Researcher: The target is a hemerythrin domain-containing protein from Helicobacter, and the binder is a 93-residue minibinder.

Target sequence: MLIKDYMTQEHRACDAEFAKIEECVNAGDFEKAKAAFDAFKAHTLKHFAQEEELLFVKFVEATGMSGGPVEVMTFEHNQMRGLLEQIQDSLEKGDEEAFFGLSDSMMILLQQHNMKEEQMLYNMIQMHLGASNNELVAQLSSM

Starting binder sequence: MRKFTEEEIEEIAEELLEELRDPIEEFIEKYEETGDEDALDEFLDVFMEELEERLGDDYDEYGDFVFWELFGRHIDNPPALVKAFKRFLKRLR

Backbone model:
């Protein structure tokens, strides 16, 4: 399995987890929505750590490029961290209207962010780190 | 090891934008008059041709770094790109 395929599969898993939250809110079951959100948040933050603490570090070591894509993606991760806190607050309050508004914002940000990674950055990472592919996939899966 | 530093990538990006002044102005004008997203696609075609020619054999390794330098925050956001290009054109005098 390639690094880029592994990370792309993680994006799809997070997408499915996000959809589960919305299903629970639509059903009026905010207890289940909060549990589903906790799973999504934990997985999303792990995914950010896989990038920020392993892949991006190795990429900068290999290329010498600390700006550009790594900087942009890390900035967007911080935006998403802030949005995760707002969504969590909406679920704790049972505020359905706030949840769906914030959910729409999160989906747009995730889609644009993931598209940049899947179409460009993961290909760059695969090109520059491919010699260590099997070691890195093993480390990613153990995080 | 690596052929270009970050500073050299930034310089290549700046030189390309300076060479593409007229295409940039055409993109801005067409997009502001029509709102047509095809204006961005037309500009990107010109940009990618110049980038490939400028980098030659280095395009496969470094083309995306140059693209990220110019468009990383503005990809799929033409209004933000127009604003950035207008600021750039003002700096050229």
């Amino acid at each position: 399995m390639l690094i880029k395929d592994y990370m792309t599969q993680e994006h799809r898993a997070c997408d499915a987890e996000f959809a589960k939250i919305e299903e629970c809110v639509n059903a009026g079951d905010f207890e289940k929505a909060k549990a589903a959100f906790d799973a999504f948040k934990a997985h999303t933050l792990k995914h950010f750590a896989q990038e920020e603490e392993l892949l991006f570090v190795k990429f900068v070591e290999a290329t010498g490029m600390s700006g550009g894509p790594v900087e942009v993606m890390t900035f967007e991760h911080n935006q998403m961290r802030g949005l995760l806190e707002q969504i969590q607050d909406s679920l704790e309050k049972g505020d359905e209207e706030a949840f769906f508004g914030l959910s729409d914002s999160m989906m747009i940000l995730l889609q644009q962010h993931n598209m940049k990674e899947e179409q460009m950055l993961y290909n760059m990472i695969q090109m520059h780190l491919g010699a260590s592919n099997n070691e890195l996939v093993a480390q990613l899966s153990s995080m | 090891m690596r052929k270009f530093t970050e500073e050299e990538i930034e310089e290549i990006a700046e030189e390309l934008l300076e060479e593409l002044r007229d295409p940039i102005e055409e993109f801005i004008e067409k997009y502001e008059e029509t709102g047509d997203e095809d204006a961005l696609d037309e500009f990107l075609d010109v940009f990618m041709e110049e980038l490939e020619e400028r980098l030659g054999d280095d395009y496969d390794e470094y083309g995306d770094f140059v693209f990220w330098e110019l468009f990383g925050r503005h990809i799929d956001n033409p209004p933000a790109l127009v604003k950035a290009f207008k600021r750039f054109l003002k700096r050229l005098r």

Modeller: Every structure here, and every gain, loss or tie, is a computed estimate, not a laboratory measurement.

Researcher: The first mutant carries F85L. Phe85 is on the binder's helix 4 and has no steady contact with the target. What does the swap do?

Modeller: It is predicted to be beneficial, so F85L is carried into the reference. Leu85 doesn't touch the target steadily either. The visible change is nearby, where the binder's Ile75 adds target Met115 and Gln119 to its contacts. Perhaps the smaller side chain lets this region settle closer, but the contacts don't prove it.

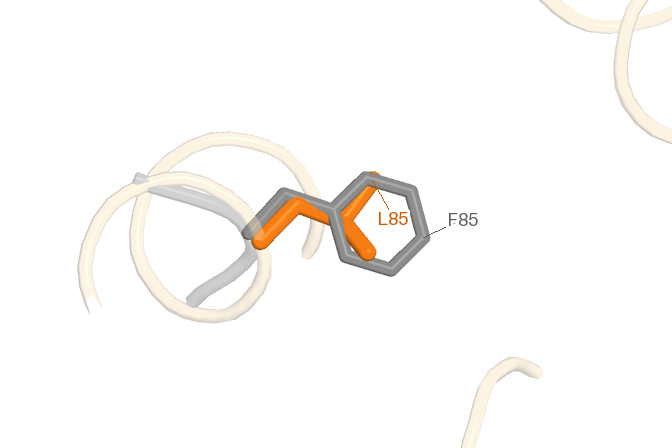
Close-up of F85L, with the old binder laid onto the new pose: old side chain gray, new one orange, target blue, and no target residue close enough to be drawn. Throughout, dashed lines are the polar contacts of just the one model drawn; the text goes by what most predictions agree on, which may be fewer bonds.

Researcher: Next is E6D, on helix 1. Glu6 packs against target Met65 and hydrogen-bonds to the backbone of target Ser66 and Gly67.

Modeller: Neutral, by the model, so the reference keeps Glu6. Asp6 makes the same contacts and the same backbone hydrogen bonds. The likely reason is that both side chains are acids, differing only by one carbon in length.

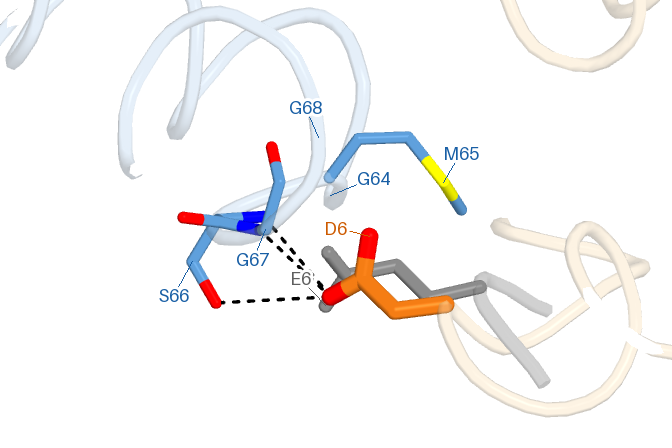
Close-up of E6D, with target Gly64, Met65, Ser66, Gly67 and Gly68 drawn.

Researcher: Now two aromatic swaps on helix 3, F65W and F67Y. Phe65 packs among target Phe59, Thr63, Met65 and Met124, while Phe67 rests on target Met120.

Modeller: This mutant is far less likely to bind, by the model, and the reference stands. The prediction no longer places the binder reliably, so there are no new contacts to read. Trp65 is bulkier and Tyr67 adds a polar hydroxyl; either could disturb a greasy interface, and the pair can't be separated.

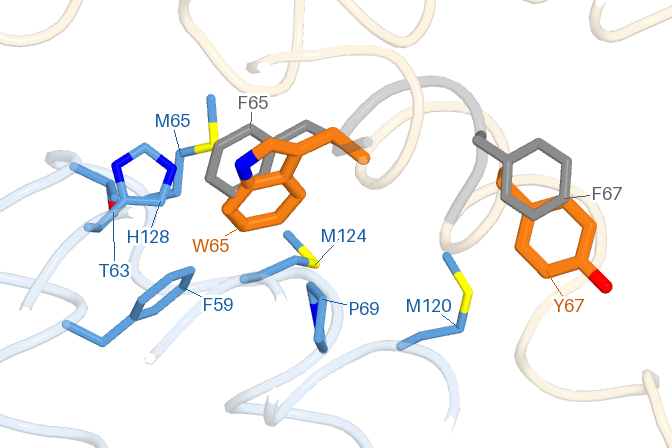
Close-up of F65W and F67Y, with target Phe59, Thr63, Met65, Pro69, Met120, Met124 and His128 drawn.

Researcher: What about F4Y, D60A and F67L together? Phe4, in a loop, only grazes target Met65. Asp60, on helix 3, has a marginal contact with target Met127, and Phe67 packs on target Met120.

Modeller: The trio is predicted to be neutral and isn't adopted. Tyr4 and Ala60 keep their marginal contacts, and Leu67 has only a faint touch on Met120. Elsewhere, binder Glu61 now reaches target His128. Leucine is smaller than phenylalanine but still hydrophobic, which may be why position 67 tolerates it in this company.

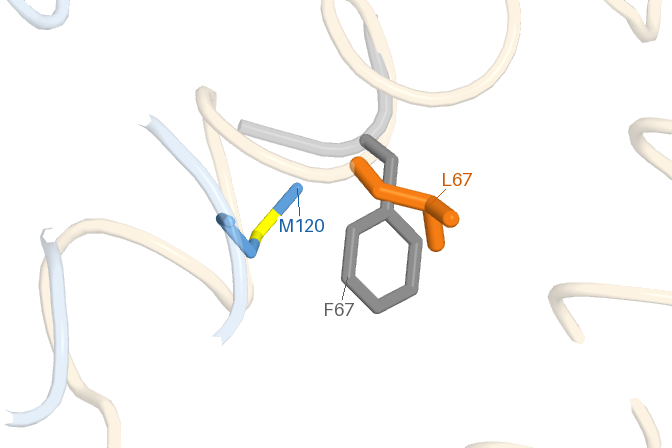
Close-up of F67L, with target Met120 drawn.

Researcher: Position 6 again, this time E6S with E61F. Glu6 has the contacts described before, and Glu61, on helix 3, sits at the edge of target His128.

Modeller: Binding is predicted to be much less likely, and the reference is unchanged. No dependable pose comes out. Ser6 gives up the negative charge and the reach of glutamate, a plausible cause, but Phe61 arrives at the same time and may share the blame.

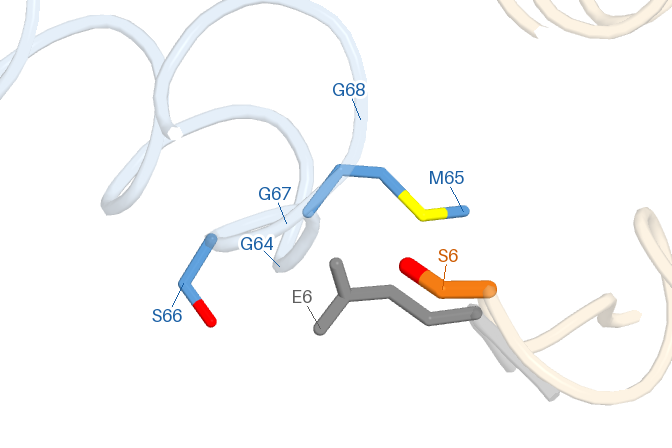
Close-up of E6S, with the mutant laid onto the earlier design's pose and target Gly64, Met65, Ser66, Gly67 and Gly68 drawn.

Researcher: The next mutant has P78I and V82G on helix 4, plus R93Q in the loop at the chain's end. None of the three old residues has a steady target contact.

Modeller: It is more likely to bind, by the model, and all three swaps join the reference. Only Gly82 comes near the target, lightly, at Gln119. Binder Leu85 now packs on target Gln119 and Met120. Ile75 trades Met115 for Met120, and Trp68 loses Lys116. The contacts don't show which swap matters.

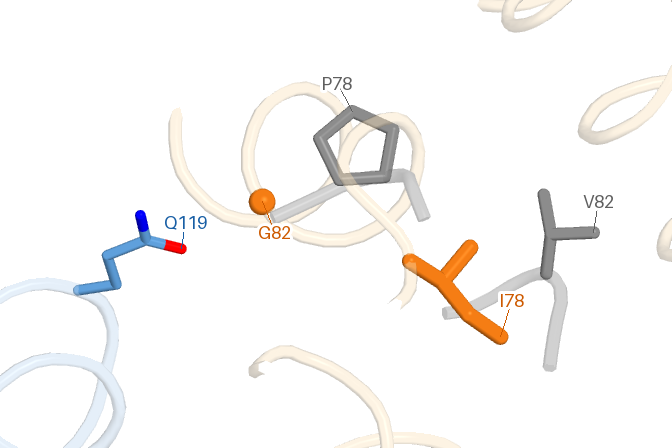
Close-up of V82G and P78I, with the old binder laid onto the new pose and target Gln119 drawn.

Researcher: Then L89V alone, on helix 4. Leu89 packs on target Asn123.

Modeller: The model sees no real difference, so Leu89 stays in the reference. Val89 keeps Asn123 and adds target Met120. Around it, binder Asp76 gains a salt bridge with target Lys116 but also sits near the like charge of target Glu76, while Asp64 loses its hydrogen bond to target His128. These gains and losses may roughly cancel.

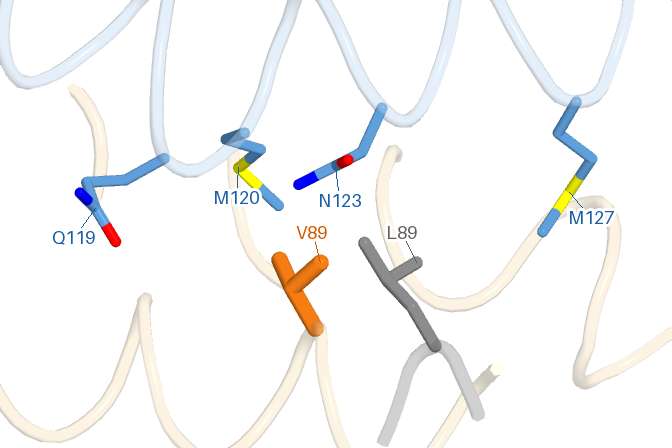
Close-up of L89V, with target Gln119, Met120, Asn123 and Met127 drawn.

Researcher: Suppose D64T is combined with L89Y. Asp64, on helix 3, touches target Met124, Met127 and His128, with a hydrogen bond to the histidine. Leu89 still packs on Asn123.

Modeller: The pair is predicted to be deleterious, clearly though not drastically, and is dropped. Thr64 keeps only Met124. Tyr89 holds Asn123 and gains Met120, so it doesn't lack contacts. Losing the acid beside His128 is a reasonable suspect, but Tyr89 can't be cleared.

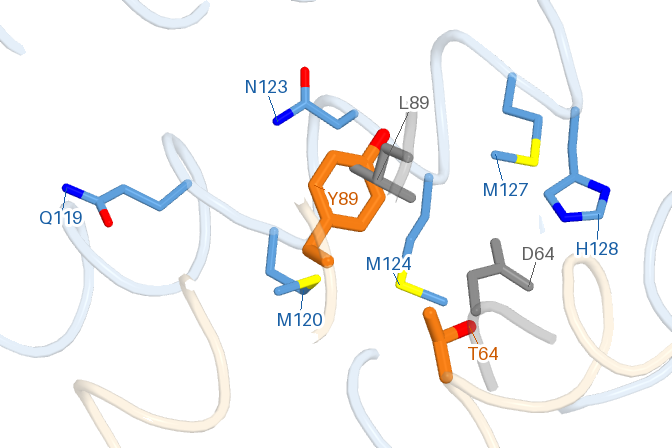
Close-up of D64T and L89Y, with target Gln119, Met120, Asn123, Met124, Met127 and His128 drawn.

Researcher: And D64Y with F65Y? Asp64 has the contacts just listed; Phe65 now packs on target His128 as well as Phe59, Thr63, Met65 and Met124.

Modeller: Much less likely to bind, by the model, so neither is kept. Again the binder can't be placed with confidence. Tyr65 would bring a hydroxyl into mostly hydrophobic surroundings, and Tyr64 replaces a small acid with a large neutral ring. Either, or both, could be responsible.

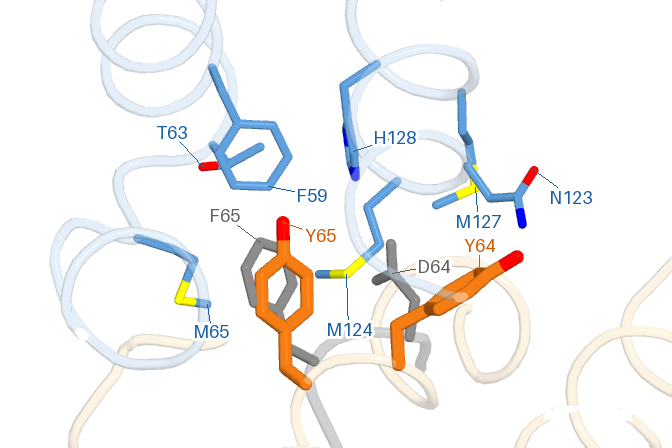
Close-up of F65Y and D64Y, with target Phe59, Thr63, Met65, Asn123, Met124, Met127 and His128 drawn.

Researcher: The same two positions change in D64Q, F65M and L85I. The first two residues start from the contacts already given, and Leu85 packs on target Gln119 and Met120.

Modeller: This trio is predicted to be strongly deleterious, and the reference holds. Here the contacts can be read: Gln64 keeps target Met124 but loses Met127 and His128, the binder's new Met65 loses target Met124, and Ile85 loses Gln119. Methionine is hydrophobic but lacks the aromatic ring, which may weaken the packing at 65. The three effects remain tangled.

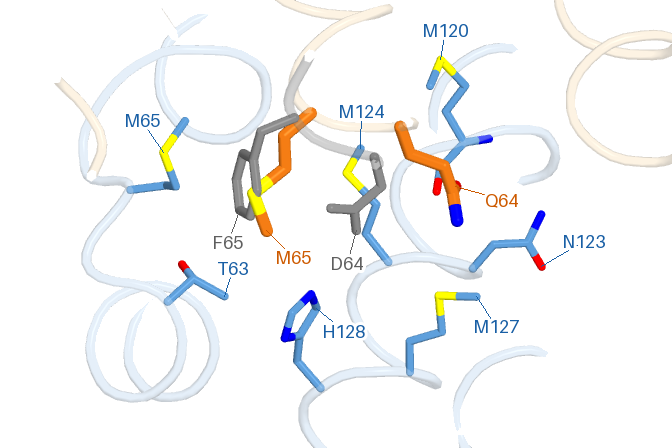
Close-up of F65M and D64Q, with target Thr63, Met65, Met120, Asn123, Met124, Met127 and His128 drawn.

Researcher: Next, G72M on helix 3 and I75P in the loop after it. Gly72 makes only slight contact with target Lys116 and Met120; Ile75 packs on target Gln119 and Met120.

Modeller: Predicted to be beneficial, and both swaps enter the reference. Binder Met72 packs on target Val72, whereas Pro75 has no steady contact. Phe65 also gains target Pro69, and Phe71 gains Met120. Methionine offers a hydrophobic side chain where glycine has none, a likely help, though the share due to Pro75 is unknown.

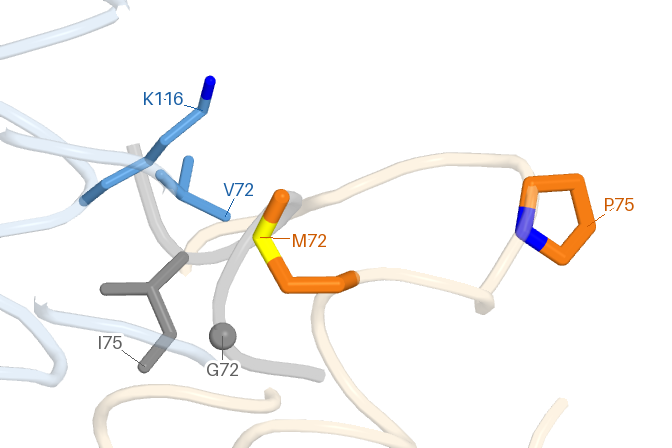
Close-up of I75P and G72M, with the old binder laid onto the new pose and target Val72 and Lys116 drawn.

Researcher: E6D returns, now with K86R on helix 4. Glu6 still packs on Met65 and bonds to the backbone of Ser66 and Gly67. Lys86 packs on target Asn123.

Modeller: The pair is more likely to bind, by the model, and becomes part of the reference. Asp6 reproduces glutamate's contacts. Arg86 keeps Asn123 and adds a hydrogen bond to target Gln119. Since E6D alone was neutral in an earlier background, K86R is the likelier contributor, but it isn't tested alone.

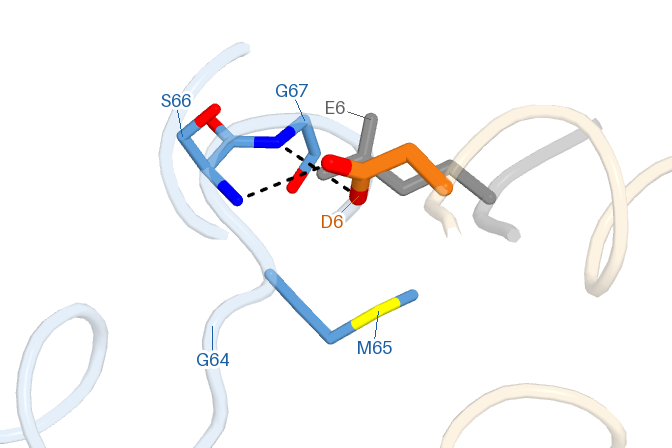
Close-up of E6D, with target Gly64, Met65, Ser66 and Gly67 drawn.

Researcher: F71A is a single swap on helix 3. Phe71 packs on target Lys116 and Met120.

Modeller: Removing that ring is predicted to be beneficial, and Ala71 is carried forward. Ala71 still touches Met120 but not Lys116, which binder Met72 now contacts instead. Asp6 also picks up Gly67 packing. A smaller residue may relieve crowding here; because the swap is alone, the predicted gain does belong to it.

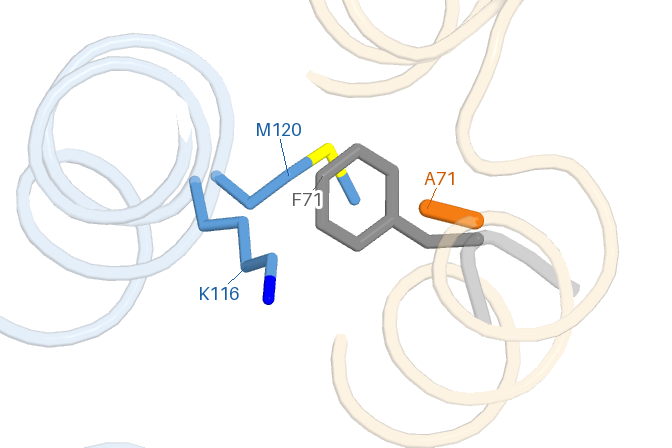
Close-up of F71A, with target Lys116 and Met120 drawn.

Researcher: How does L70I with L89V fare? Leu70, on helix 3, has no steady target contact, and Leu89 packs on target Asn123 and Met127.

Modeller: About level with the reference, by the model, so nothing is carried over. Ile70 remains out of contact, and Val89 keeps Met127 while losing Asn123. All four residues are hydrophobic and the size changes are modest, which fits a neutral prediction.

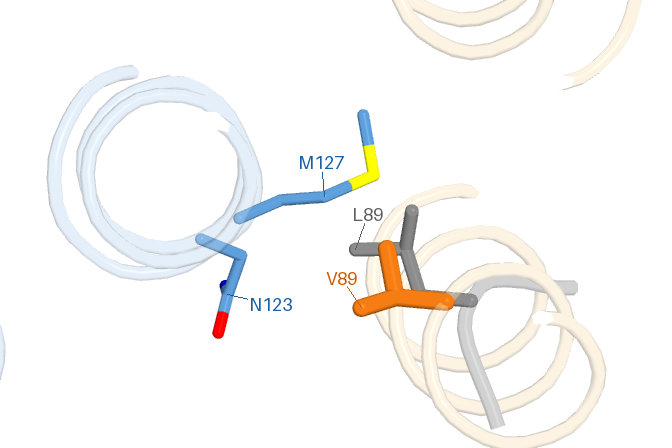
Close-up of L89V, with target Asn123 and Met127 drawn.

Researcher: Now D6E, E69Y and L85F. Asp6 packs on Met65 and Gly67 and bonds to the backbone of Ser66 and Gly67. Glu69, on helix 3, lightly touches target Gly68, and Leu85 packs on Met120.

Modeller: Another neutral prediction, and none of the three is adopted. Glu6 keeps the backbone bonds and adds one to the Ser66 side chain. Tyr69 bonds to the backbone of Gly68, and Phe85 adds Met124. Against that, binder Trp68 loses target Gly68, Val72 and Lys116, which may offset the gains.

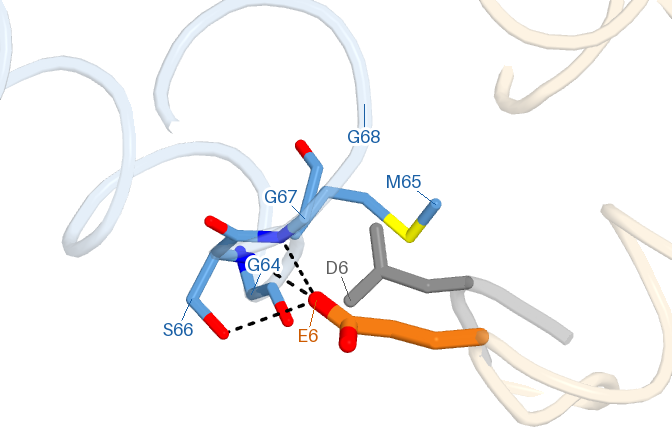
Close-up of D6E, with target Gly64, Met65, Ser66, Gly67 and Gly68 drawn.

Researcher: And E61S by itself? Glu61 has just a slight contact with target His128.

Modeller: No meaningful change is predicted, so Glu61 remains. Ser61 touches His128 just as lightly, and binder Ile78 gains Lys116. With so little contact at stake, the charge at 61 seems dispensable.

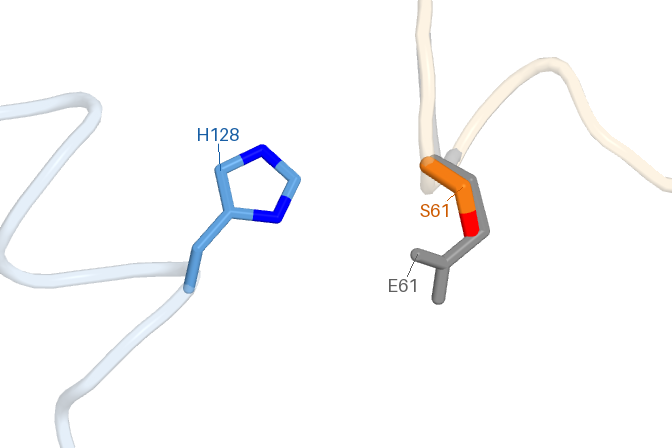
Close-up of E61S, with target His128 drawn.

Researcher: Which design is predicted to be best overall, then?

Modeller: The one with F85L, P78I, V82G, R93Q, G72M, I75P, E6D, K86R and F71A. It is far more likely to bind than the start, by the model.

Final binder sequence: MRKFTDEEIEEIAEELLEELRDPIEEFIEKYEETGDEDALDEFLDVFMEELEERLGDDYDEYGDFVFWELAMRHPDNIPALGKALRRFLKRLQ

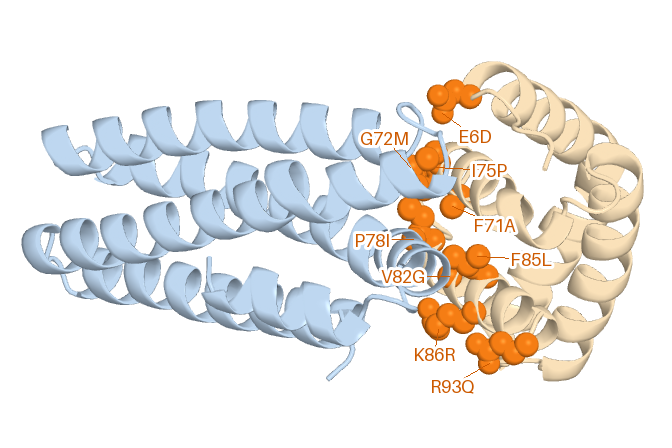
The whole final complex, with the target pale blue, the binder pale orange and the side chains that differ from the start shown as orange spheres.

Researcher: What does this target want from a binder?

Modeller: The predictions favor an acid at position 6, facing the backbone of target Ser66 and Gly67. Aspartate and glutamate look interchangeable; serine appears only in a strongly disfavored pair.

They favor phenylalanine at 65, in the hydrophobic patch around target Phe59, Thr63, Met65 and Met124. Trp, Tyr and Met there all belong to strongly disfavored mutants, though never alone. Beside it, Asp64 can bond to target His128, and Thr, Tyr and Gln all occur in disfavored combinations. Trp68 has the widest set of contacts, including Pro69, Val72, Met73 and Met120, but no swap tests it.

Size matters further along helix 3. Alanine is predicted to beat phenylalanine at 71 in a clean test, while methionine at 72 looks useful but arrives with Pro75. On helix 4, a hydrophobic residue suits 85: leucine is predicted to improve the starting design, though phenylalanine is tolerated later in a trio. Leucine and valine both look acceptable at 89, and arginine at 86 is promising for its bond to target Gln119, with its own effect unproven.

So the predictions advise against giving up the acid at 6 or disturbing Phe65 and Asp64, and they don't support filling every position with a bigger side chain. Ile78, Gly82 and Gln93 come as a package whose separate effects are unknown.